The starting design is a 114-residue nanobody against a DUF932 domain-containing protein. It sits on a largely helical patch of the target, held by CDR1, CDR3 and part of the framework. Every structure and change in binding described here comes from computation, with nothing measured at the bench.

Target: MPKWLVRLEGEKFDLEDLPSLLCSPKHTVIEEDGLYYLESSDFDSLGSAYEVREHAIAIIKMLNGAMKLYIPSFRGVYEGGVTMIEEDGRRHHYVYLEGSIELRSKVSANLTVTTSNNTQQTDSLPSTIESWISLAKADTAVADALHFFRENTWISLYKVYEIISGDVGGQQAIIKKGWATKHSLSRFTQTAQSKAALGDLARHAANKFKPPAQPMSIQEAESLVRGIMLSWLSSKT

Starting nanobody: QVQLVESGGGLVQAEGSLRLSCLVSGDISGAAIMGWYRQAPGKQREFVARITSKGTISYADSVRGRFTISKDNSKKTLYLQMGSLQPEDTAVYYCRLIILGEYWGQGTQVTVSS

A model of the two together, with the target as the first chain:
Amino acid sequence: MPKWLVRLEGEKFDLEDLPSLLCSPKHTVIEEDGLYYLESSDFDSLGSAYEVREHAIAIIKMLNGAMKLYIPSFRGVYEGGVTMIEEDGRRHHYVYLEGSIELRSKVSANLTVTTSNNTQQTDSLPSTIESWISLAKADTAVADALHFFRENTWISLYKVYEIISGDVGGQQAIIKKGWATKHSLSRFTQTAQSKAALGDLARHAANKFKPPAQPMSIQEAESLVRGIMLSWLSSKT
Amino acid sequence: QVQLVESGGGLVQAEGSLRLSCLVSGDISGAAIMGWYRQAPGKQREFVARITSKGTISYADSVRGRFTISKDNSKKTLYLQMGSLQPEDTAVYYCRLIILGEYWGQGTQVTVSS
Repeated sequence: MPKWLVRLEGEKFDLEDLPSLLCSPKHTVIEEDGLYYLESSDFDSLGSAYEVREHAIAIIKMLNGAMKLYIPSFRGVYEGGVTMIEEDGRRHHYVYLEGSIELRSKVSANLTVTTSNNTQQTDSLPSTIESWISLAKADTAVADALHFFRENTWISLYKVYEIISGDVGGQQAIIKKGWATKHSLSRFTQTAQSKAALGDLARHAANKFKPPAQPMSIQEAESLVRGIMLSWLSSKT
Repeated sequence: QVQLVESGGGLVQAEGSLRLSCLVSGDISGAAIMGWYRQAPGKQREFVARITSKGTISYADSVRGRFTISKDNSKKTLYLQMGSLQPEDTAVYYCRLIILGEYWGQGTQVTVSS
């Protein structure tokens, strides 16, 4: 059975944390000579580099959302090609250009030898990142919330709030659980509704929403929604 | 909020030793990653050493064998023992903590004279 690796690209600062946060049999990030690769047991049932790439893109979306929630400064990582390693150690690299053009090149089997930079734990619970990816695979509300949270716009933050509110039984449920105060939620919803309505359509310039007395900045909104998301995800595990 | 305070920097002669400490205002037992970074004048901030919650330790190639990272959960402190210091190790050293977020100290200057 061939082994599949997917190249991860992005800022070095974002990439270098991943081997420590994703190091389970389900999902592993390995570093080899300054390059980073996604390895997943999900790839074992796939038959082509294209299938592996498409699946890796879905994992990377969930990873980016989970990492942004975990580390607010995280910018994101991207798929940078697929590597198939044959049983005899020969490597085949598949590079996809814009428009999904597949290019295959053959590389000498002695390109890299080992896997050892990422020491494996044998006795630990999944990391927080791994747990959130698993939740997102099982629950579309979690997947959607992680996706919208990463976009970090007023519209997307409001969608995250609506997803969570709908899941737990309304705004009052969020307040009763202690995940946010009534005051902070009122500031958030009033500000978000004003900005989302005006930012999308010019015909809403007829000021039907009174601005809040203390409007919330986008940074305050992100922090509030992040806190609610962390509490919500904790309640699902 | 989590706050990080570095200490232990200073001026030292080449081949000398220093021990940096990073005191954390909160519990560090849940930290996913704790580490040291440095920034020399005119350069980008670069990785020095890290320790994970599972006890995995990693070093930059330039410091491997000379530096030792450790932590003491009861004292809420991360340490960097620096030996065989070279002038190239001159930098501001930063403590970094990943615990549902990312936290940095303000830095401590290390100057190695030849």

Residues are numbered sequentially along each chain, not by an antibody scheme. The nanobody's CDR3 lies against target Tyr70 and Ile71, and its Arg96 forms a salt bridge with target Asp17. CDR1 rests on the target helix carrying Asp17, Ser20 and Leu21, while framework Tyr37 and Trp104 cover target Phe13. Each candidate makes changes to the nanobody, starting from the template, the best design so far.

## Candidate 1

The first changes are p.Ile99Val/p.Leu100Thr, in CDR3. Ile99 has no stable contact, while Leu100 packs against target Tyr70 and Trp132 and makes a backbone hydrogen bond to target Arg226. Predicted affinity is far lower, and no reliable pose emerges. Threonine, shorter and more polar, may cover those aromatic rings poorly, though either change could be responsible.

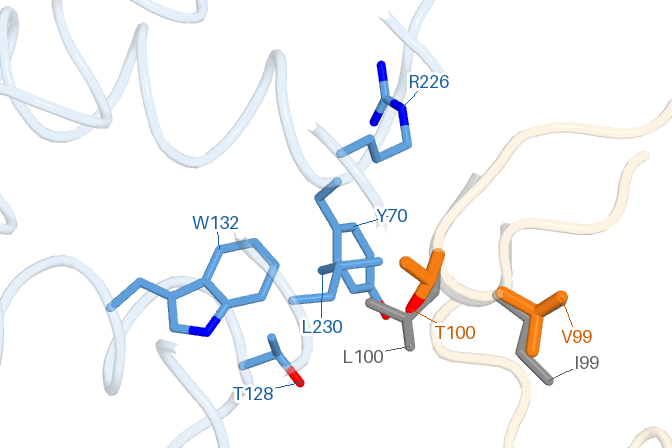
p.Leu100Thr/p.Ile99Val near target Tyr70, Trp132 and Arg226, with old side chains gray, new ones orange and target residues blue. Each close-up shows one of several predicted models, with close polar atoms joined by dashes; the discussion ignores those that don't recur across predictions.

## Candidate 2

In p.Ala32Thr/p.Ile33Val/p.Lys54Glu, the outgoing Ala32 touches target Tyr70, Ile33 rests on target Asp17, Ser20 and Leu21, and CDR2's Lys54 grazes target Cys23 and Leu125. The trio is predicted to impair binding severely, leaving the placement uncertain. Trimming Ile33 could loosen the helix contact, but the added hydroxyl and the charge reversal are also suspects.

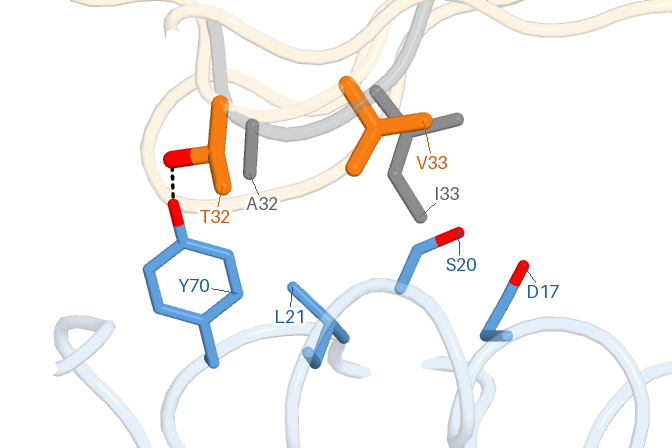
p.Ile33Val/p.Ala32Thr with target Asp17, Ser20, Leu21 and Tyr70.

## Candidate 3

Next is p.Thr52Gln/p.Lys54Leu, in CDR2. Thr52 brushes target Ser20, and Lys54 has its light contacts with target Cys23 and Leu125. This candidate comes out far behind in the prediction, without a dependable pose. Such faint original contacts do not explain so large a loss.

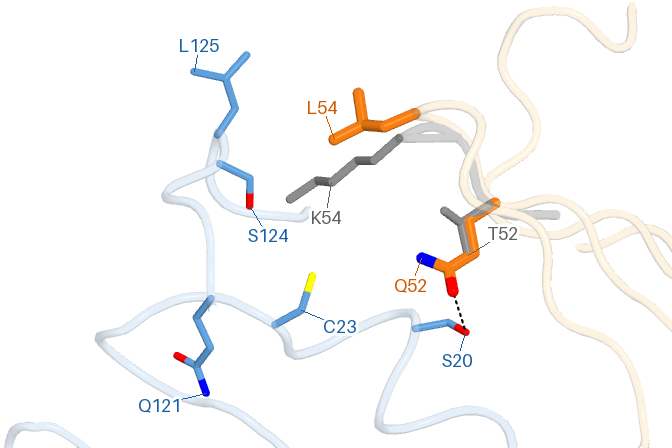
p.Lys54Leu/p.Thr52Gln near target Ser20, Cys23 and Leu125.

## Candidate 4

p.Lys54Arg/p.Ser58Lys changes the same lightly engaged Lys54, along with Ser58, which has no consistent partner. Predicted affinity increases, and both changes enter the template. Arg54 skims target Cys23, Gln121 and the stretch from Ser124 to Ser127, while Lys58 just reaches target Glu31. Wider reach or attraction to that acid may help, but the two cannot be separated.

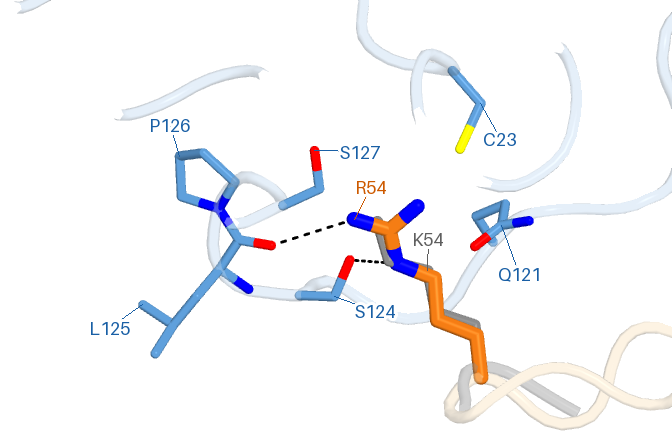
p.Lys54Arg with target Cys23, Gln121 and Ser124 through Ser127.

## Candidate 5

With p.Lys58Leu/p.Leu100Ile, the lysine near target Glu31 is replaced, as is the leucine that now packs against target Tyr70, Trp132 and Leu230. Predicted binding is greatly reduced, and the nanobody finds no convincing position. Isoleucine is just as hydrophobic as leucine but branches closer to the backbone, so shape may matter. The lost charge could also contribute.

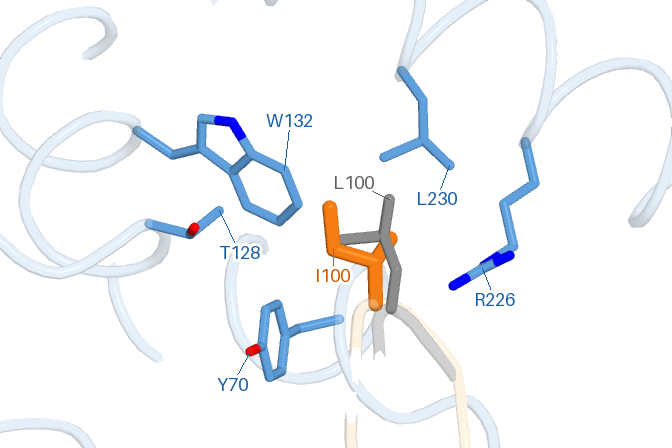
p.Leu100Ile among target Tyr70, Trp132, Arg226 and Leu230.

## Candidate 6

p.Ala32Val/p.Leu100Gln alters two residues that touch target Tyr70, with Leu100 also meeting target Trp132 and Leu230. Predicted affinity decreases sharply, and no trustworthy pose remains. A polar amide probably suits this hydrophobic pocket poorly, although the valine's part is unresolved.

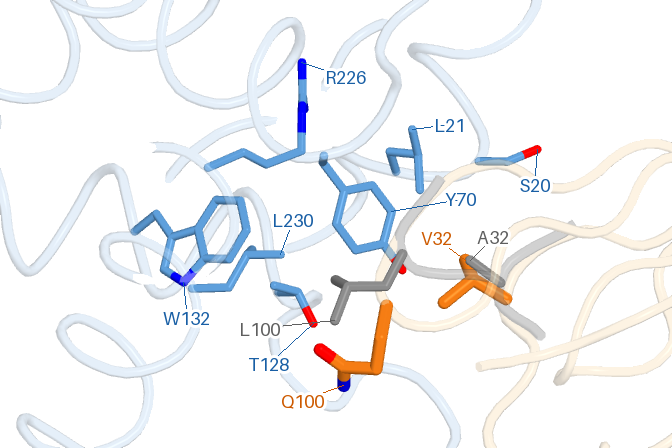
p.Leu100Gln/p.Ala32Val near target Leu21, Tyr70, Trp132 and Leu230.

## Candidate 7

Here the changes are p.Arg50Pro/p.Leu100Ile. Leu100 occupies its pocket, and CDR2's Arg50 forms a salt bridge with target Asp17 and a hydrogen bond to the backbone of target Glu16. The pair is predicted to impair binding heavily, with no clear docking arrangement. Proline can make neither of arginine's bonds and may distort the strand, on top of any cost from isoleucine.

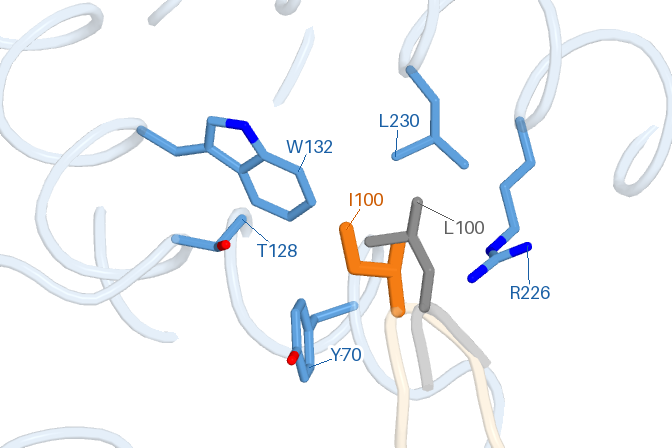
p.Leu100Ile with target Tyr70, Trp132 and Leu230.

## Candidate 8

p.Ile33Arg/p.Leu100Thr replaces two hydrophobic contacts, one on target Asp17, Ser20 and Leu21, the other on target Tyr70, Trp132 and Leu230. Predicted affinity is much lower, and the pose is unresolved. Arginine could in principle pair with target Asp17, but it may be too bulky here, and threonine probably underfills the pocket.

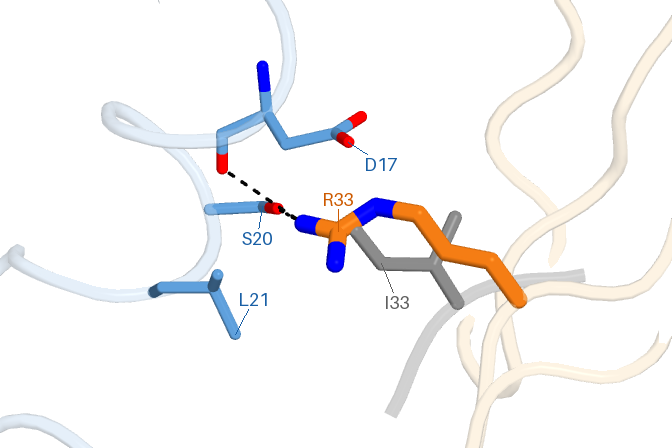
p.Ile33Arg beside target Asp17, Ser20 and Leu21.

## Candidate 9

A single change, p.Ile98Val, removes one carbon from a CDR3 side chain resting on target Tyr70 and Ile71. Predicted binding is improved, so Val98 joins the template. Valine keeps both partners, and the contacts alone do not explain the gain. Perhaps the smaller side chain lets the loop settle more comfortably.

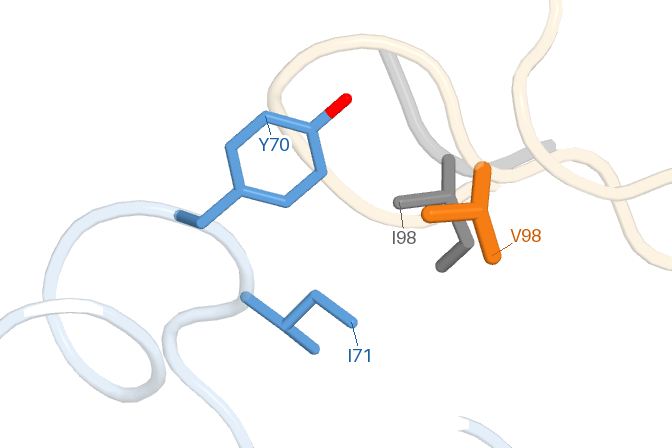
p.Ile98Val against target Tyr70 and Ile71.

## Candidate 10

In p.Arg54Lys/p.Leu100Gln, the outgoing Arg54 lightly touches target Ser20, Cys23 and Asp123, and Leu100 lies against target Tyr70 and Trp132. The candidate comes out well behind in the prediction. Lys54 grazes target Gln120, Thr122, Ser124 and Leu125, while Gln100 keeps target Tyr70 but loses Trp132. That lost hydrophobic contact is the likelier cause, since the starting design already accommodates Lys54.

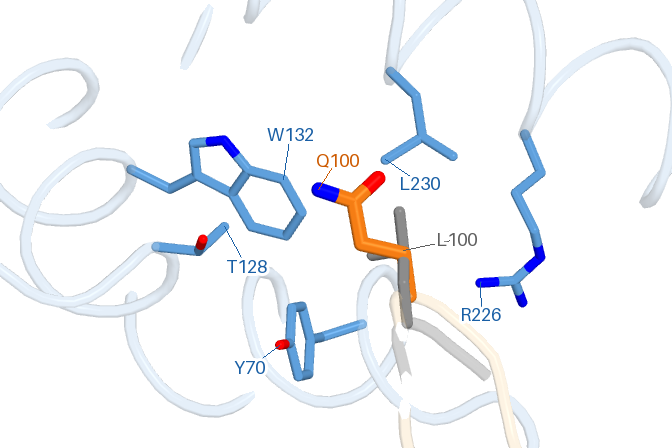
p.Leu100Gln near target Tyr70 and Trp132.

## Candidate 11

p.Ala32Val/p.Thr52Asp/p.Ser53Lys spans CDR1 and CDR2. Ala32 is in marginal contact with target Leu21 and Tyr70, Thr52 brushes target Ser20, and Ser53 has no regular partner. Predicted affinity is higher, and all three changes are carried forward.

Val32 packs against target Leu21, Asp52 hydrogen-bonds to target Ser20, and Leu100 regains target Leu230. Lys53 makes no lasting contact. Extra hydrophobic surface and an acceptor for the serine hydroxyl plausibly tighten the hold on the helix, though neither is tested alone. Valine's presence here also points to glutamine as the problem in candidate 6.

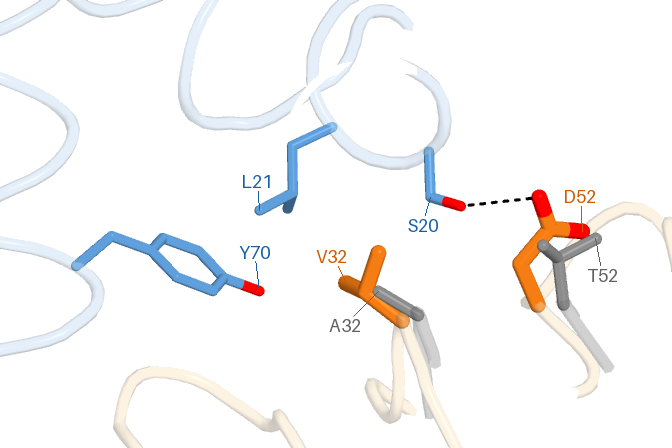
p.Ala32Val/p.Thr52Asp with target Ser20, Leu21 and Tyr70.

## Candidate 12

p.Arg50Phe/p.Gly101Phe introduces two aromatic rings. Arg50 bonds to target Glu16 and Asp17, and Gly101 shares a backbone-to-backbone hydrogen bond with target Tyr70. Predicted affinity decreases steeply, with no credible pose. Phenylalanine cannot replace arginine's polar bonds, and a ring at position 101 may obstruct the close approach that glycine allows.

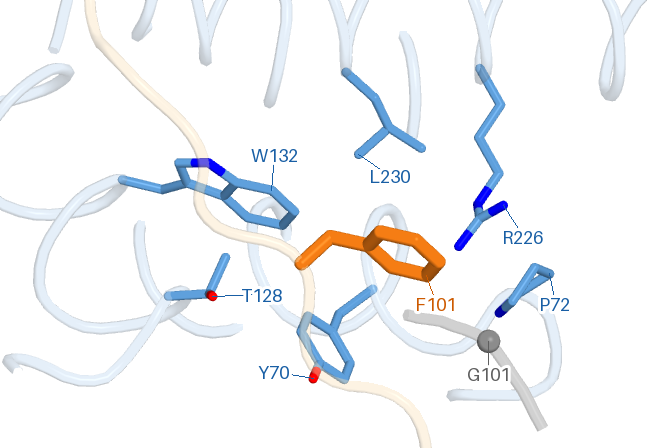
p.Gly101Phe, overlaid on the template's pose, near target Tyr70, Pro72 and Trp132.

## Candidate 13

Three bonding residues change in p.Arg50Gly/p.Leu100Glu/p.Glu102Ile. Arg50 holds target Glu16 and Asp17, and Leu100 fills its pocket while making backbone hydrogen bonds to target Tyr70 and Arg226. Glu102 touches target Ile71 and hydrogen-bonds to target Ser73. Predicted binding is drastically reduced, and the placement is unreliable. Removing two polar anchors and putting a charge into a hydrophobic pocket could each be costly.

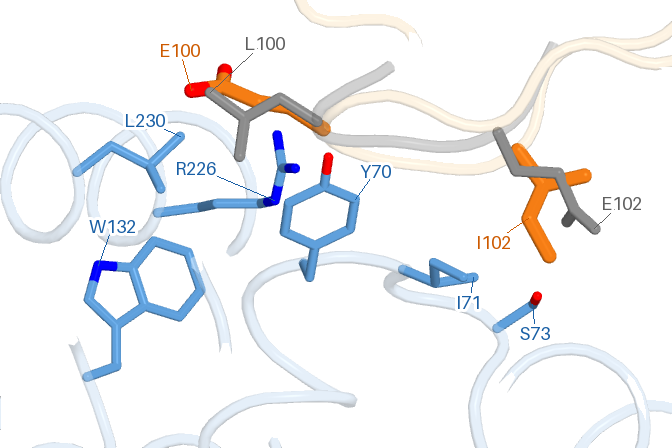
p.Leu100Glu/p.Glu102Ile, overlaid on the template's pose, with target Tyr70, Ile71, Ser73 and Trp132.

## Candidate 14

p.Ile33Met/p.Val98Glu replaces Ile33, on target Asp17 and Ser20, and Val98, on target Tyr70 and Ile71. Predicted affinity is far lower, and the complex has no well-defined pose. Burying a carboxylate against hydrophobic side chains is a likely penalty, though flexible methionine may also fit the helix less well.

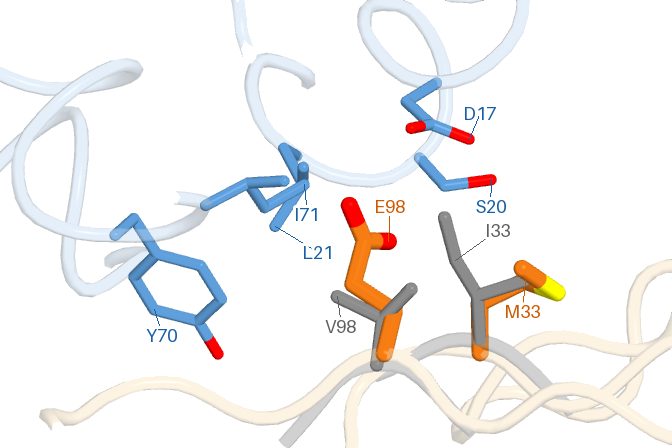
p.Val98Glu/p.Ile33Met, overlaid on the template's pose, with target Asp17, Ser20, Tyr70 and Ile71.

## Candidate 15

The changes p.Asp52Ala/p.Leu100Tyr affect the aspartate bonded to target Ser20 and the leucine nestled among target Tyr70, Trp132 and Leu230. Together they are predicted to impair binding greatly. Ala52 only skims target Ser20, and Tyr100 keeps a backbone hydrogen bond to target Tyr70 but none of leucine's packing. The ring may be too large for the pocket, and the missing bond to serine may add to the loss.

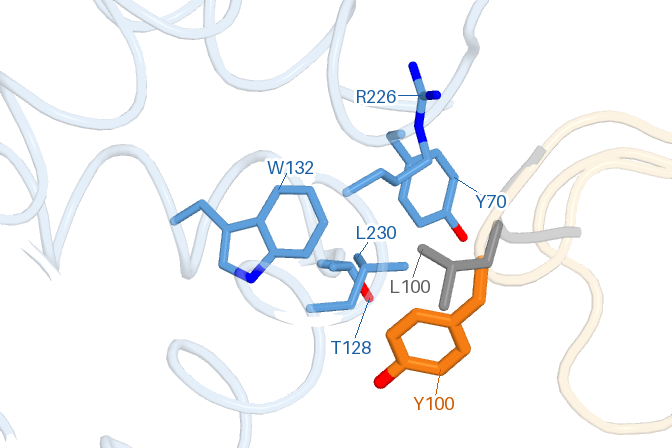
p.Leu100Tyr near target Tyr70, Trp132 and Leu230.

## Candidate 16

In p.Arg54Lys/p.Ile99Gln, the outgoing Arg54 rests on target Cys23, and Ile99 only grazes target Tyr70. This candidate comes out ahead in the prediction and becomes the template. The pose shifts, and Lys54 both packs against target Cys23 and hydrogen-bonds to its backbone, while Gln99 remains peripheral. The new bond may help, but the glutamine could also act by altering how CDR3 sits.

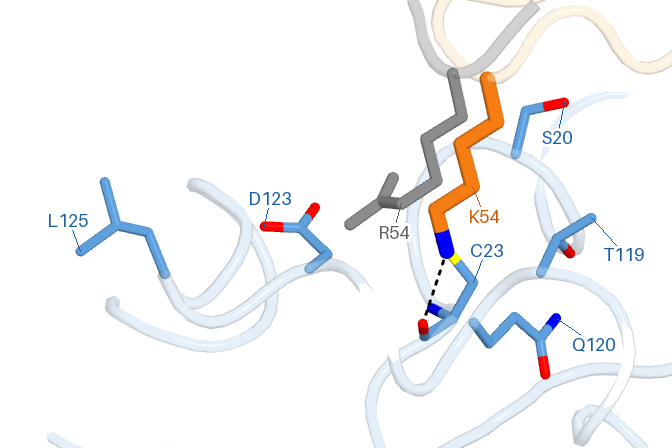
p.Arg54Lys with target Ser20, Cys23 and Asp123.

## Candidate 17

p.Val98Met, on its own, lengthens the side chain lying against target Tyr70 and Ile71. Predicted affinity decreases substantially, and the template stands. Met98 keeps both partners and also reaches target Asp17 and Leu21, but Val32 loses its packing on target Ser20, and Lys54 loses its bond to target Cys23. The longer side chain seems to prop the nanobody out of position, so more contacts at one site can cost contacts elsewhere.

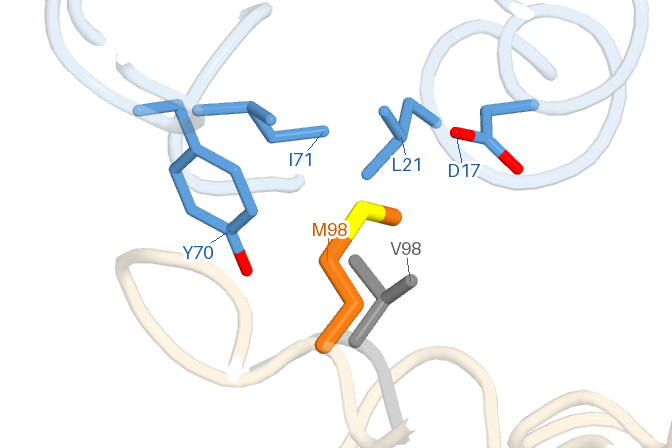
p.Val98Met among target Asp17, Leu21, Tyr70 and Ile71.

## What this target favors

The best design overall is candidate 16, which carries p.Ala32Val/p.Thr52Asp/p.Ser53Lys/p.Ser58Lys/p.Ile98Val/p.Ile99Gln, with position 54 back at its original lysine. Its predicted affinity is far higher than the starting design's, and its interface is modelled with confidence.

Final nanobody: QVQLVESGGGLVQAEGSLRLSCLVSGDISGAVIMGWYRQAPGKQREFVARIDKKGTIKYADSVRGRFTISKDNSKKTLYLQMGSLQPEDTAVYYCRLVQLGEYWGQGTQVTVSS

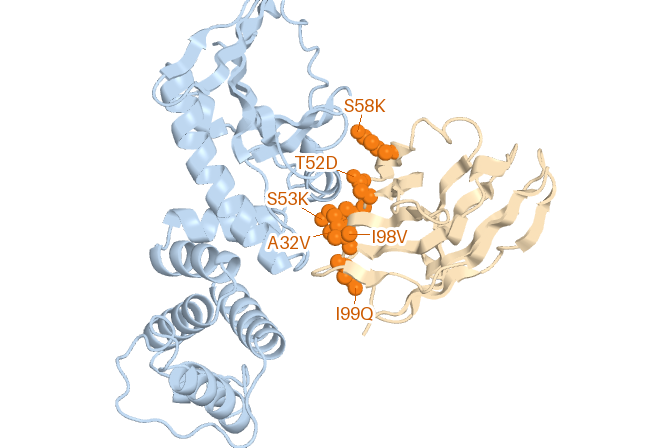
The final complex, with the target pale blue, the nanobody pale orange and side chains that differ from the start as orange spheres.

The predictions favor a precisely sized hydrophobic core in CDR3. Position 98, the only one changed in isolation, prefers compact valine against target Tyr70 and Ile71, over isoleucine and especially methionine. Leu100 fits among target Tyr70, Trp132 and Leu230, and every candidate replacing it falls far behind, although always with another change present. Beside it, Gly101 bonds to the backbone of target Tyr70, and Glu102 to target Ser73.

Along the target's helix, the favored design sets hydrophobic Val32 and Ile33 against the Asp17, Ser20 and Leu21 face, and Tyr37 on target Phe13. Polar partners surround them: Arg96 for target Asp17, Arg50 for the target Glu16 backbone, Asp52 for target Ser20, Lys54 for the target Cys23 backbone, and Lys58, now in a salt bridge, for target Glu31.

The predictions argue against long or charged side chains at nanobody position 98, and polar, beta-branched or aromatic ones at 100. On evidence from combined changes, they also discourage replacing Ile33, Arg50 or Gly101. They favor keeping that core snug and adding complementary polar contacts around its rim.